Interviewer: Which surface of the target does the binder cover?

Designer: Mostly a set of strands and adjoining loops on a DUF1508 domain-containing protein from a Desulfuromonadales bacterium. Two helices of the 66-residue minibinder lie against hydrophobic patches bordered by charged residues. All structures and binding effects here are computed, not measured.

Interviewer: The target sequence is MMTTKGLPQIEIRRAGSQEFYFVFRLPSDGIFISIFFENISDVTAAIENIQRHSKINEYYLLETTPTEQTYFIFKPKIKGPIGQSTMYDHVSAMKSGLQYMKKHLLSAEIVDLTP

The starting binder, our first reference, is MSREEEIKEIRNLIKQTKKRIKGLKVLIKELKKNKASAKKLRKIKRAERLTEAQLIYFKERLAELQ

Backbone model:
């Protein structure tokens, strides 16, 4: 079956034993990647949480390193960060990735790619 | 995009991500040497850890294409 290129997808992946995470692809070869979770049910709960709150500006923290790379983190008020974006060399690219996530994350297809 | 083109792009992303990890590790070393605040150091350490996770993702993508 042909894969439809460019459709927004949240990918569930396994990095190792009790190391599961999700990725959401952003434009310009960017990604948003979650922290590692111990099991798939925790990943699924994190995906539901980030989708439900995906349009809340206050949960996106914008960061700049001393070497002037920029990125954003998704952090709910009570919990630690759920994940972060790629580092960008330009603020405009980071903001484009952020706006893409706000626009498309809620309706993204969830694809389980664990082995 | 062809599979060969996608492989080339992911290899470039892997190379770029490795370079960013190296830069972040140097930055962490300098922040410790200059006694930066715990908050600032924790923030950059977290960024380095999650950039390492991005490298794992790109390597998995490459393996899937080969």
């Amino acid at each position: 079956m042909m894969t439809t290129k460019g459709l927004p997808q949240i990918e569930i992946r396994r990095a190792g034993s009790q190391e599961f995470y999700f990725v959401f692809r952003l434009p310009s070869d960017g990604i948003f990647i979650s922290i590692f979770f111990e099991n798939i049910s925790d990943v699924t709960a994190a995906i539901e949480n980030i989708q439900r709150h995906s349009k809340i500006n206050e949960y996106y923290l914008l960061e700049t390193t001393p070497t002037e790379q920029t990125y954003f983190i998704f952090k709910p008020k009570i919990k630690g960060p759920i994940g972060q974006s790629t580092m960008y060399d330009h603020v405009s690219a980071m903001k484009s990735g952020l706006q893409y996530m706000k626009k498309h994350l809620l309706s993204a297809e969830i694809v389980d790619l664990t082995p | 995009m062809s599979r060969e083109e996608e492989i080339k792009e992911i290899r470039n992303l892997i190379k770029q991500t490795k370079k960013r990890i190296k830069g972040l590790k140097v930055l962490i070393k300098e922040l410790k040497k200059n006694k930066a605040s715990a908050k600032k150091l924790r923030k950059i350490k977290r960024a380095e850890r999650l950039t390492e996770a991005q490298l794992i993702y790109f390597k998995e993508r490459l393996a899937e294409l080969q």

Tell me whether the variant with binder Leu24 to Met and Tyr57 to Phe gains or loses affinity.

Designer: It is predicted to lose a great deal, and no reliable pose emerges. In the reference, first-helix Leu24 rests on target Met87, while second-helix Tyr57 hydrogen-bonds to target Glu11 and Arg25. Phe lacks the hydroxyl for those bonds, a plausible cause, but the two substitutions cannot be separated.

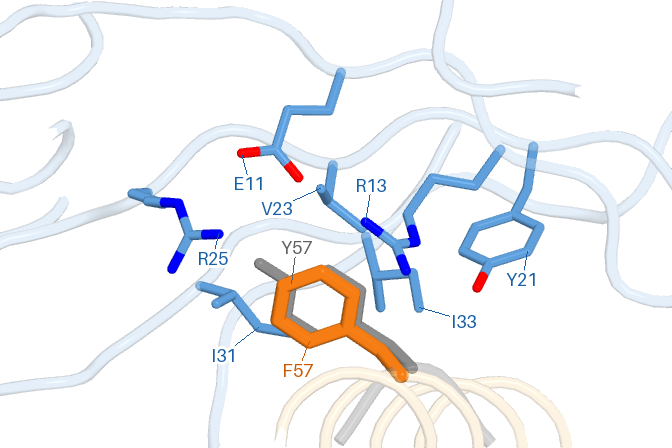
Tyr57 to Phe near target Glu11 and Arg25, with the old side chain gray, the new one orange and target residues blue. Each close-up shows one of several predicted models, with close polar atoms joined by dashes; the text goes by what most predictions agree on, which may be fewer bonds.

Interviewer: Does Met1 to Asp with Leu13 to Gly strengthen binding?

Designer: No, predicted binding gets weaker. Binder residue 1 hardly reaches the target either way, but Gly13 gives up leucine's contact with target Asp29, and binder Leu50 loses target Gly83. Glycine may also loosen the first helix, though neither substitution is tested alone.

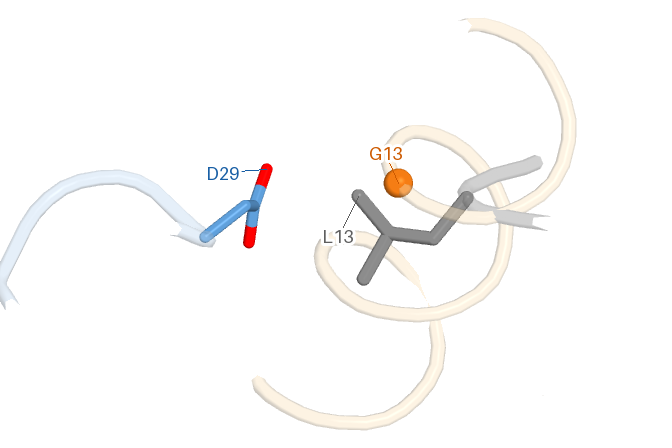
Leu13 to Gly beside target Asp29.

Interviewer: Characterise the effect of Arg20 to Val with Phe58 to Met.

Designer: Very unfavourable in the prediction, with no dependable pose. Binder Arg20 normally hydrogen-bonds to the backbone of target Met87 and forms a salt bridge with Asp89, and valine can do neither. Phe58's packing on target Ile31 is also at stake, so the cause stays open.

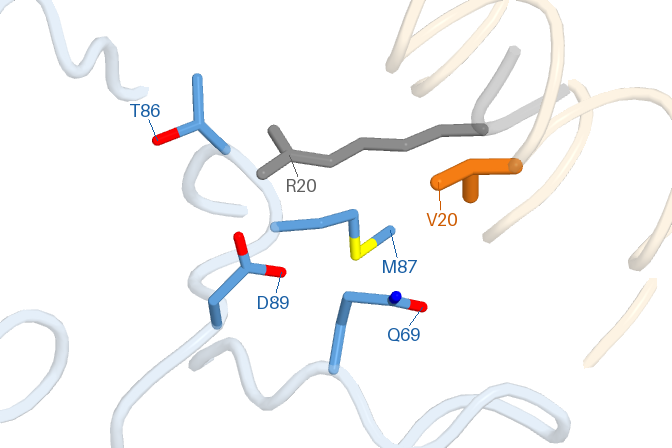
Arg20 to Val near target Gln69, Met87 and Asp89.

Interviewer: Does the Leu27 to Trp variant gain or lose affinity?

Designer: It gains predicted affinity and becomes the reference. Leucine on the first helix touches only target Pro66, whereas tryptophan also reaches Thr65. Its broad ring probably covers more of this strand end and loop.

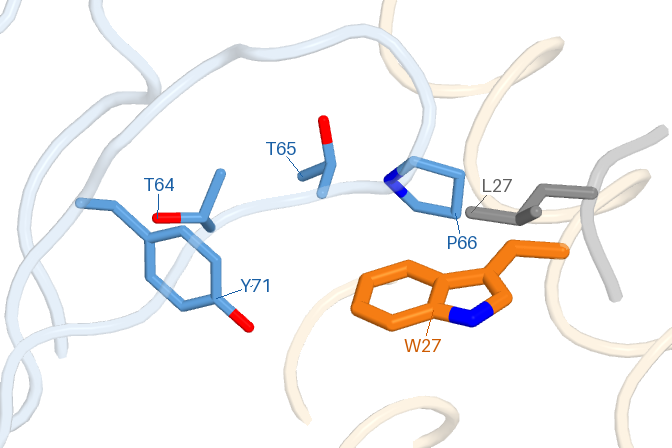
Leu27 to Trp beside target Thr65 and Pro66.

Interviewer: Is binding strengthened by Ala53 to Glu with Gln54 to Arg?

Designer: No, it is predicted to be far weaker, and the pose becomes uncertain. Binder Ala53 sits against target Phe36. Gln54 lies among target Ile31, Ile33 and Thr86 and hydrogen-bonds to the Ser85 backbone. Putting charges on this largely nonpolar patch could be costly at either position.

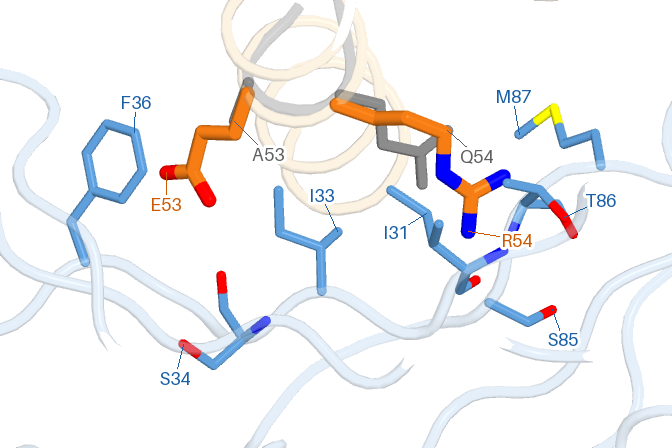
Gln54 to Arg and Ala53 to Glu, laid onto the earlier pose, near target Ile31, Ile33, Phe36 and Ser85.

Interviewer: What is the effect of Leu50 to Ile?

Designer: Unfavourable: modelled binding suffers. Leucine on the second helix contacts target Ile35, Gly83 and Gln84. Isoleucine keeps only Gln84 and picks up Ile33, while binder Phe58 loses target Ile31. Branching close to the backbone seems to fit this site less well.

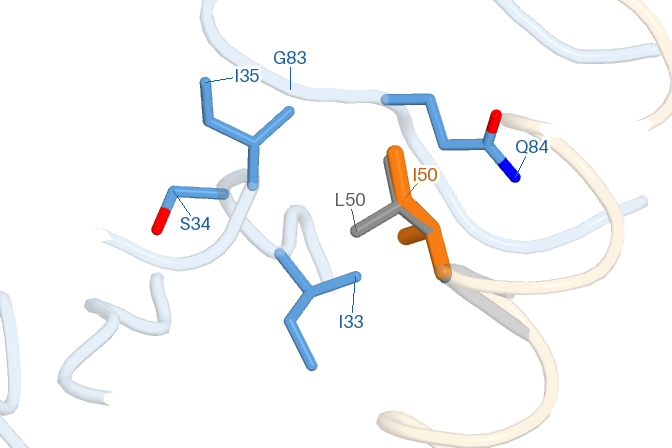
Leu50 to Ile among target Ile33, Ile35, Gly83 and Gln84.

Interviewer: Tell me whether Lys43 to Arg gains or loses affinity.

Designer: Neither; predicted affinity is about the same, so Lys43 stays. Both side chains form a salt bridge with target Glu63. Arginine loses lysine's packing on Glu63 and Ile73, which apparently matters little.

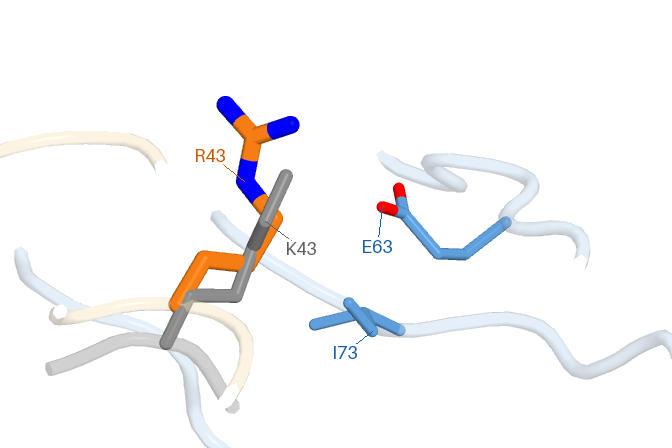
Lys43 to Arg near target Glu63 and Ile73.

Interviewer: Does Leu50 to Val strengthen binding?

Designer: No, computed binding gets much weaker. Valine keeps target Gln84 but misses Ile35 and Gly83, and the backbone of binder Ala47 loses a hydrogen bond to Gln84. Branched like isoleucine but shorter, valine probably leaves the site underfilled.

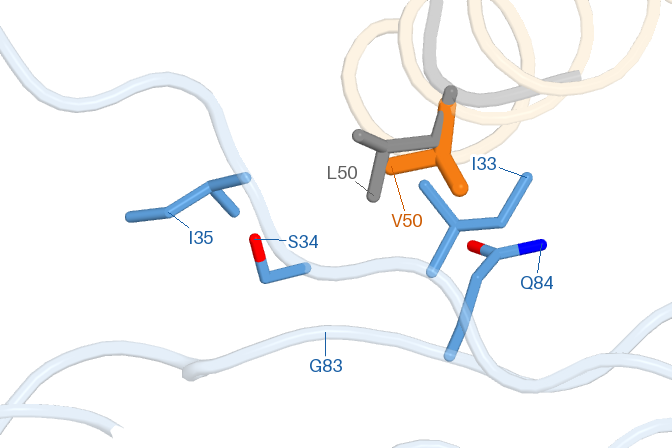
Leu50 to Val among target Ile35, Gly83 and Gln84.

Interviewer: Characterise the effect of Arg46 to Val.

Designer: Unfavourable: binding is expected to suffer. The long arginine on the second helix lies against target Pro81. Valine loses that contact and only grazes Gln84, which suggests it is too short.

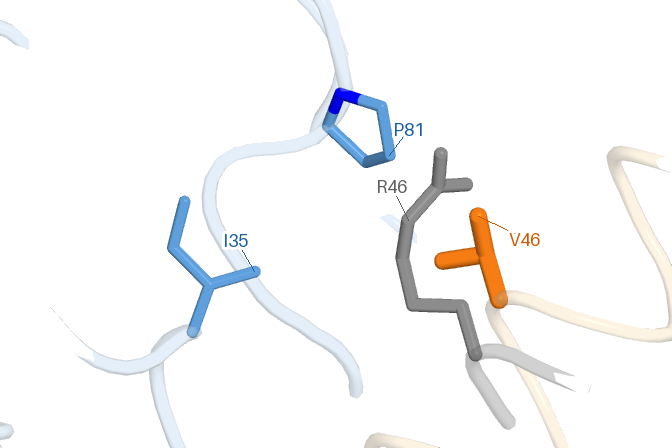
Arg46 to Val near target Ile35 and Pro81.

Interviewer: Is affinity gained or lost with Phe58 to Leu?

Designer: Neither, in the prediction, and Phe58 stays. Its ring touches target Ile31, while leucine makes no lasting contact, so that packing looks dispensable.

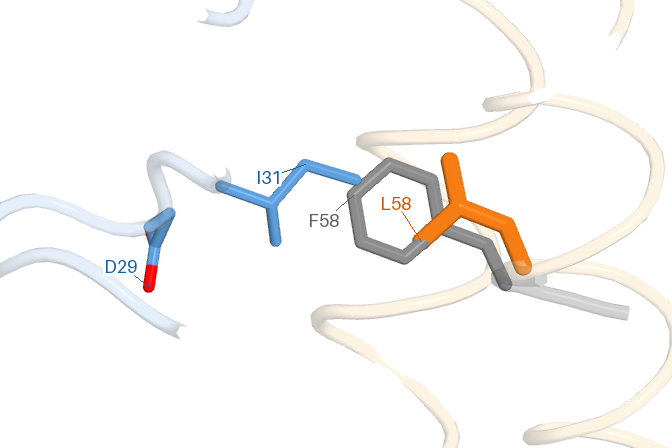
Phe58 to Leu near target Asp29 and Ile31.

Interviewer: Does Gln54 to Phe strengthen binding?

Designer: No, predicted binding is far weaker. Phenylalanine keeps target Ile31, Ile33 and Thr86 and adds packing on Gln84 and Ser85, but loses the hydrogen bond to the Ser85 backbone. A rigid ring may be too bulky here; touching more residues need not mean fitting better.

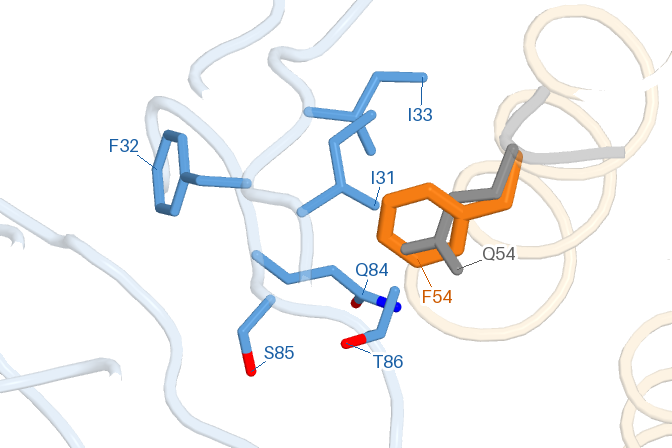
Gln54 to Phe among target Ile31, Ile33, Gln84, Ser85 and Thr86.

Interviewer: What effect does Ala53 to Glu have alone?

Designer: Neutral: modelled binding is essentially unaltered, and Ala53 stays. Glutamate keeps target Phe36 and adds Ile33, presumably through its nonpolar stem. That points to Arg54, alone or in combination, as the trouble in the earlier pair.

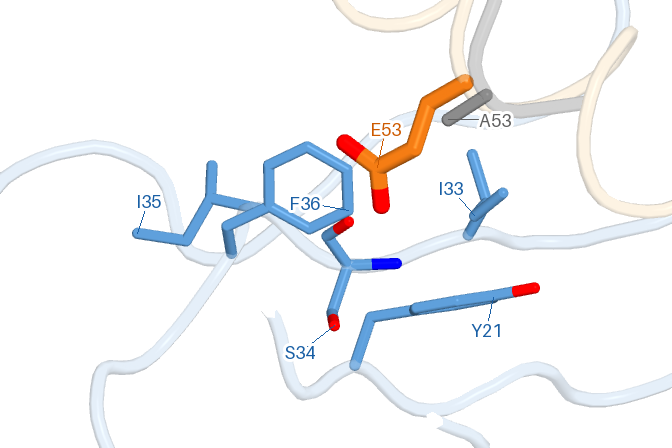
Ala53 to Glu beside target Ile33 and Phe36.

Interviewer: Tell me whether Glu9 to Asn with Tyr57 to Trp gains or loses affinity.

Designer: It loses predicted affinity. Asn9 removes a negative charge near target Asp29, which in principle should help. Trp57 still packs on target Arg13, Val23 and Ile31 and hydrogen-bonds to Glu11, but only packs against Arg25. Losing that hydrogen bond may outweigh any relief, though neither substitution is isolated.

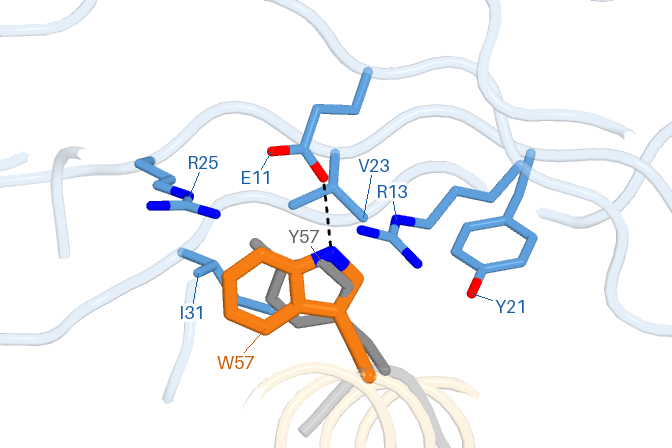
Tyr57 to Trp among target Glu11, Arg13, Val23, Arg25 and Ile31.

Interviewer: Does Arg46 to Gln strengthen binding?

Designer: No, computed binding stays about the same, so Arg46 remains. Glutamine still lies against target Pro81. Taken with the valine result, this suggests that reach matters more than charge.

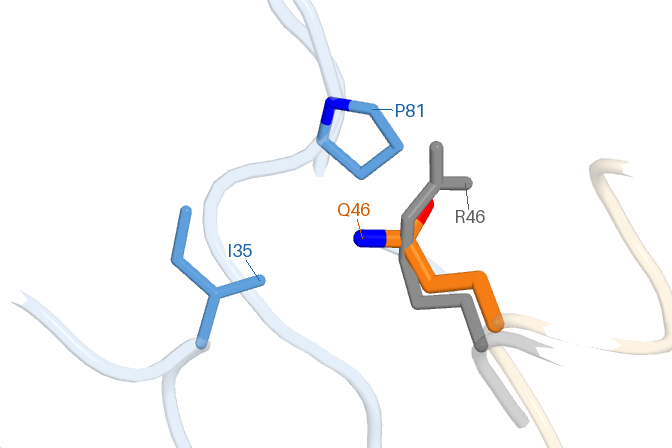
Arg46 to Gln near target Ile35 and Pro81.

Interviewer: Characterise the effect of Leu50 to Phe.

Designer: Favourable: predicted binding improves, and this variant becomes the reference. Phenylalanine keeps target Ile35, Gly83 and Gln84. Binder Ala53, Ile56 and Tyr57 gain contacts with target Ile33, Phe36 and Tyr21 respectively, although Trp27 loses Thr65 and Ala47 loses its hydrogen bond. The ring probably fills the site better, helped by side-chain-free Gly83 leaving room.

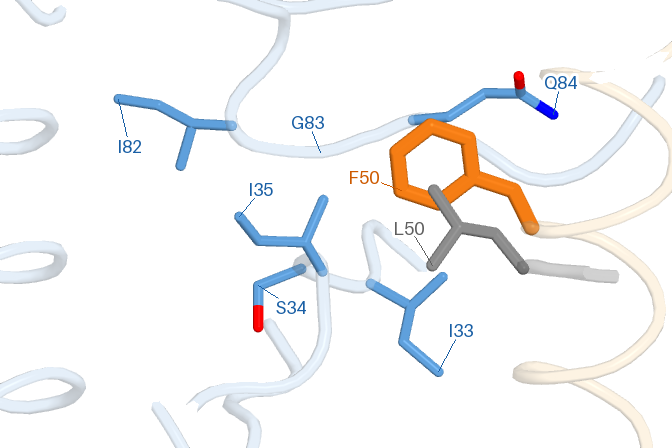
Leu50 to Phe among target Ile35, Gly83 and Gln84.

Interviewer: Does the Tyr57 to Val variant gain or lose affinity?

Designer: It is predicted to lose heavily, with no trustworthy pose. Tyrosine packs on target Arg13, Tyr21, Val23 and Ile31 while hydrogen-bonding to Glu11 and Arg25. Valine has neither ring nor hydroxyl, and this lone substitution implies that Tyr57 is an anchor.

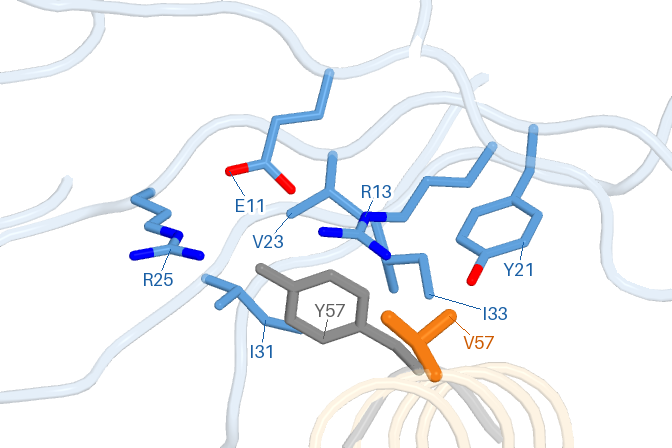
Tyr57 to Val, laid onto the earlier pose, near target Glu11, Tyr21, Val23 and Arg25.

Interviewer: Does Ala53 to Ser with Glu60 to Leu strengthen binding?

Designer: No, binding is expected to be much weaker, and the model finds no convincing pose. Binder Glu60 forms a salt bridge with target Arg13 and a hydrogen bond with Tyr21, both impossible for leucine. That is my main suspect, but serine also puts a hydroxyl where Ala53 meets target Ile33 and Phe36.

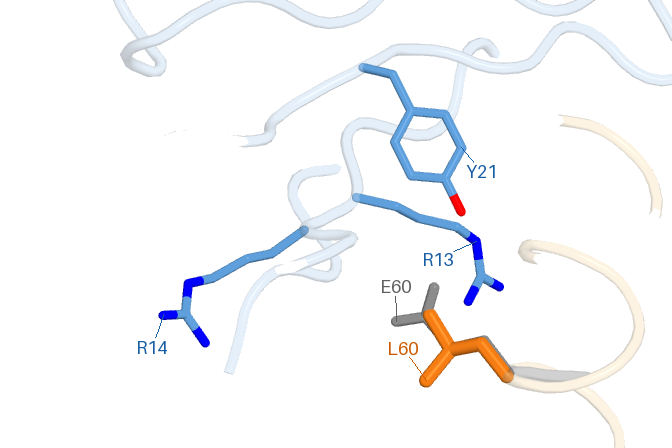
Glu60 to Leu, laid onto the earlier pose, near target Arg13 and Tyr21.

Interviewer: What is the effect of Arg20 to Asp with Gln54 to Met?

Designer: Favourable: modelled binding improves, and both enter the reference. Asp20 trades arginine's bonds to target Met87 and Asp89 for a hydrogen bond to Gln69, while still touching Met87. Met54 packs on target Ile31, Ile33, Ser85 and Thr86, and binder Trp27 regains Thr65. Methionine also lacks the Ser85 hydrogen bond, so Phe54's problem was more likely shape. Neither substitution can claim the gain alone.

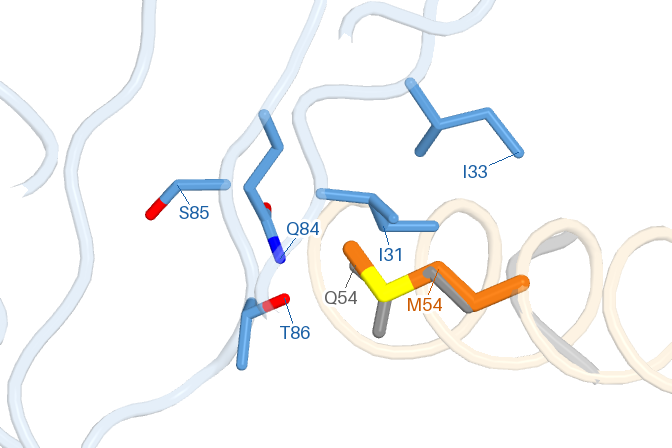
Gln54 to Met among target Ile31, Ile33, Ser85 and Thr86.

Interviewer: Tell me whether Thr51 to Gly gains or loses affinity.

Designer: Neither; predicted affinity hardly moves, and Thr51 stays. Threonine only brushes target Gln84, so little is lost when glycine makes no contact. Binder Phe50 picks up target Ile33 without evident benefit.

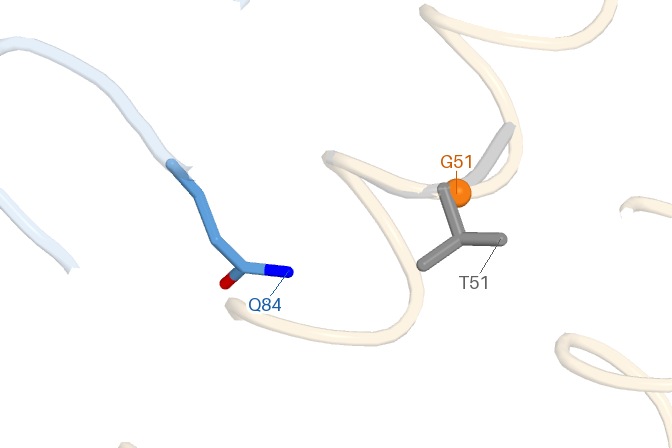
Thr51 to Gly near target Gln84.

Interviewer: Which design is best overall?

Designer: The one carrying Arg20 to Asp, Leu27 to Trp, Leu50 to Phe and Gln54 to Met. It is predicted to bind far better than the start, with a confidently modelled interface.

Its sequence is MSREEEIKEIRNLIKQTKKDIKGLKVWIKELKKNKASAKKLRKIKRAERFTEAMLIYFKERLAELQ

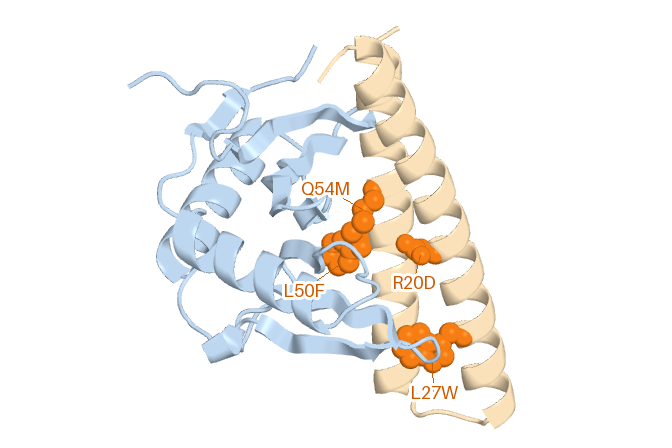
The whole final complex, with the target pale blue, the binder pale orange and side chains that differ from the start as orange spheres.

Interviewer: What does this target want from a binder?

Designer: The predictions favour an interface carried by the second helix. That means Phe50 against target Ile35, Gly83 and Gln84, and Tyr57 offering a ring for packing and a hydroxyl for target Glu11 and Arg25. Binder position 46 needs enough reach for target Pro81, and Glu60 is probably worth keeping opposite target Arg13.

On the first helix, they favour a broad Trp27 over target Thr65 and Pro66. They also favour Asp20 near target Gln69 together with flexible Met54 against target Ile31 and Ile33, though only as a pair.

Binder positions 43, 51, 53 and 58 each tolerate a substitution. The predictions argue against valine at 46 or 57, valine or isoleucine at 50, and phenylalanine or probably arginine at 54.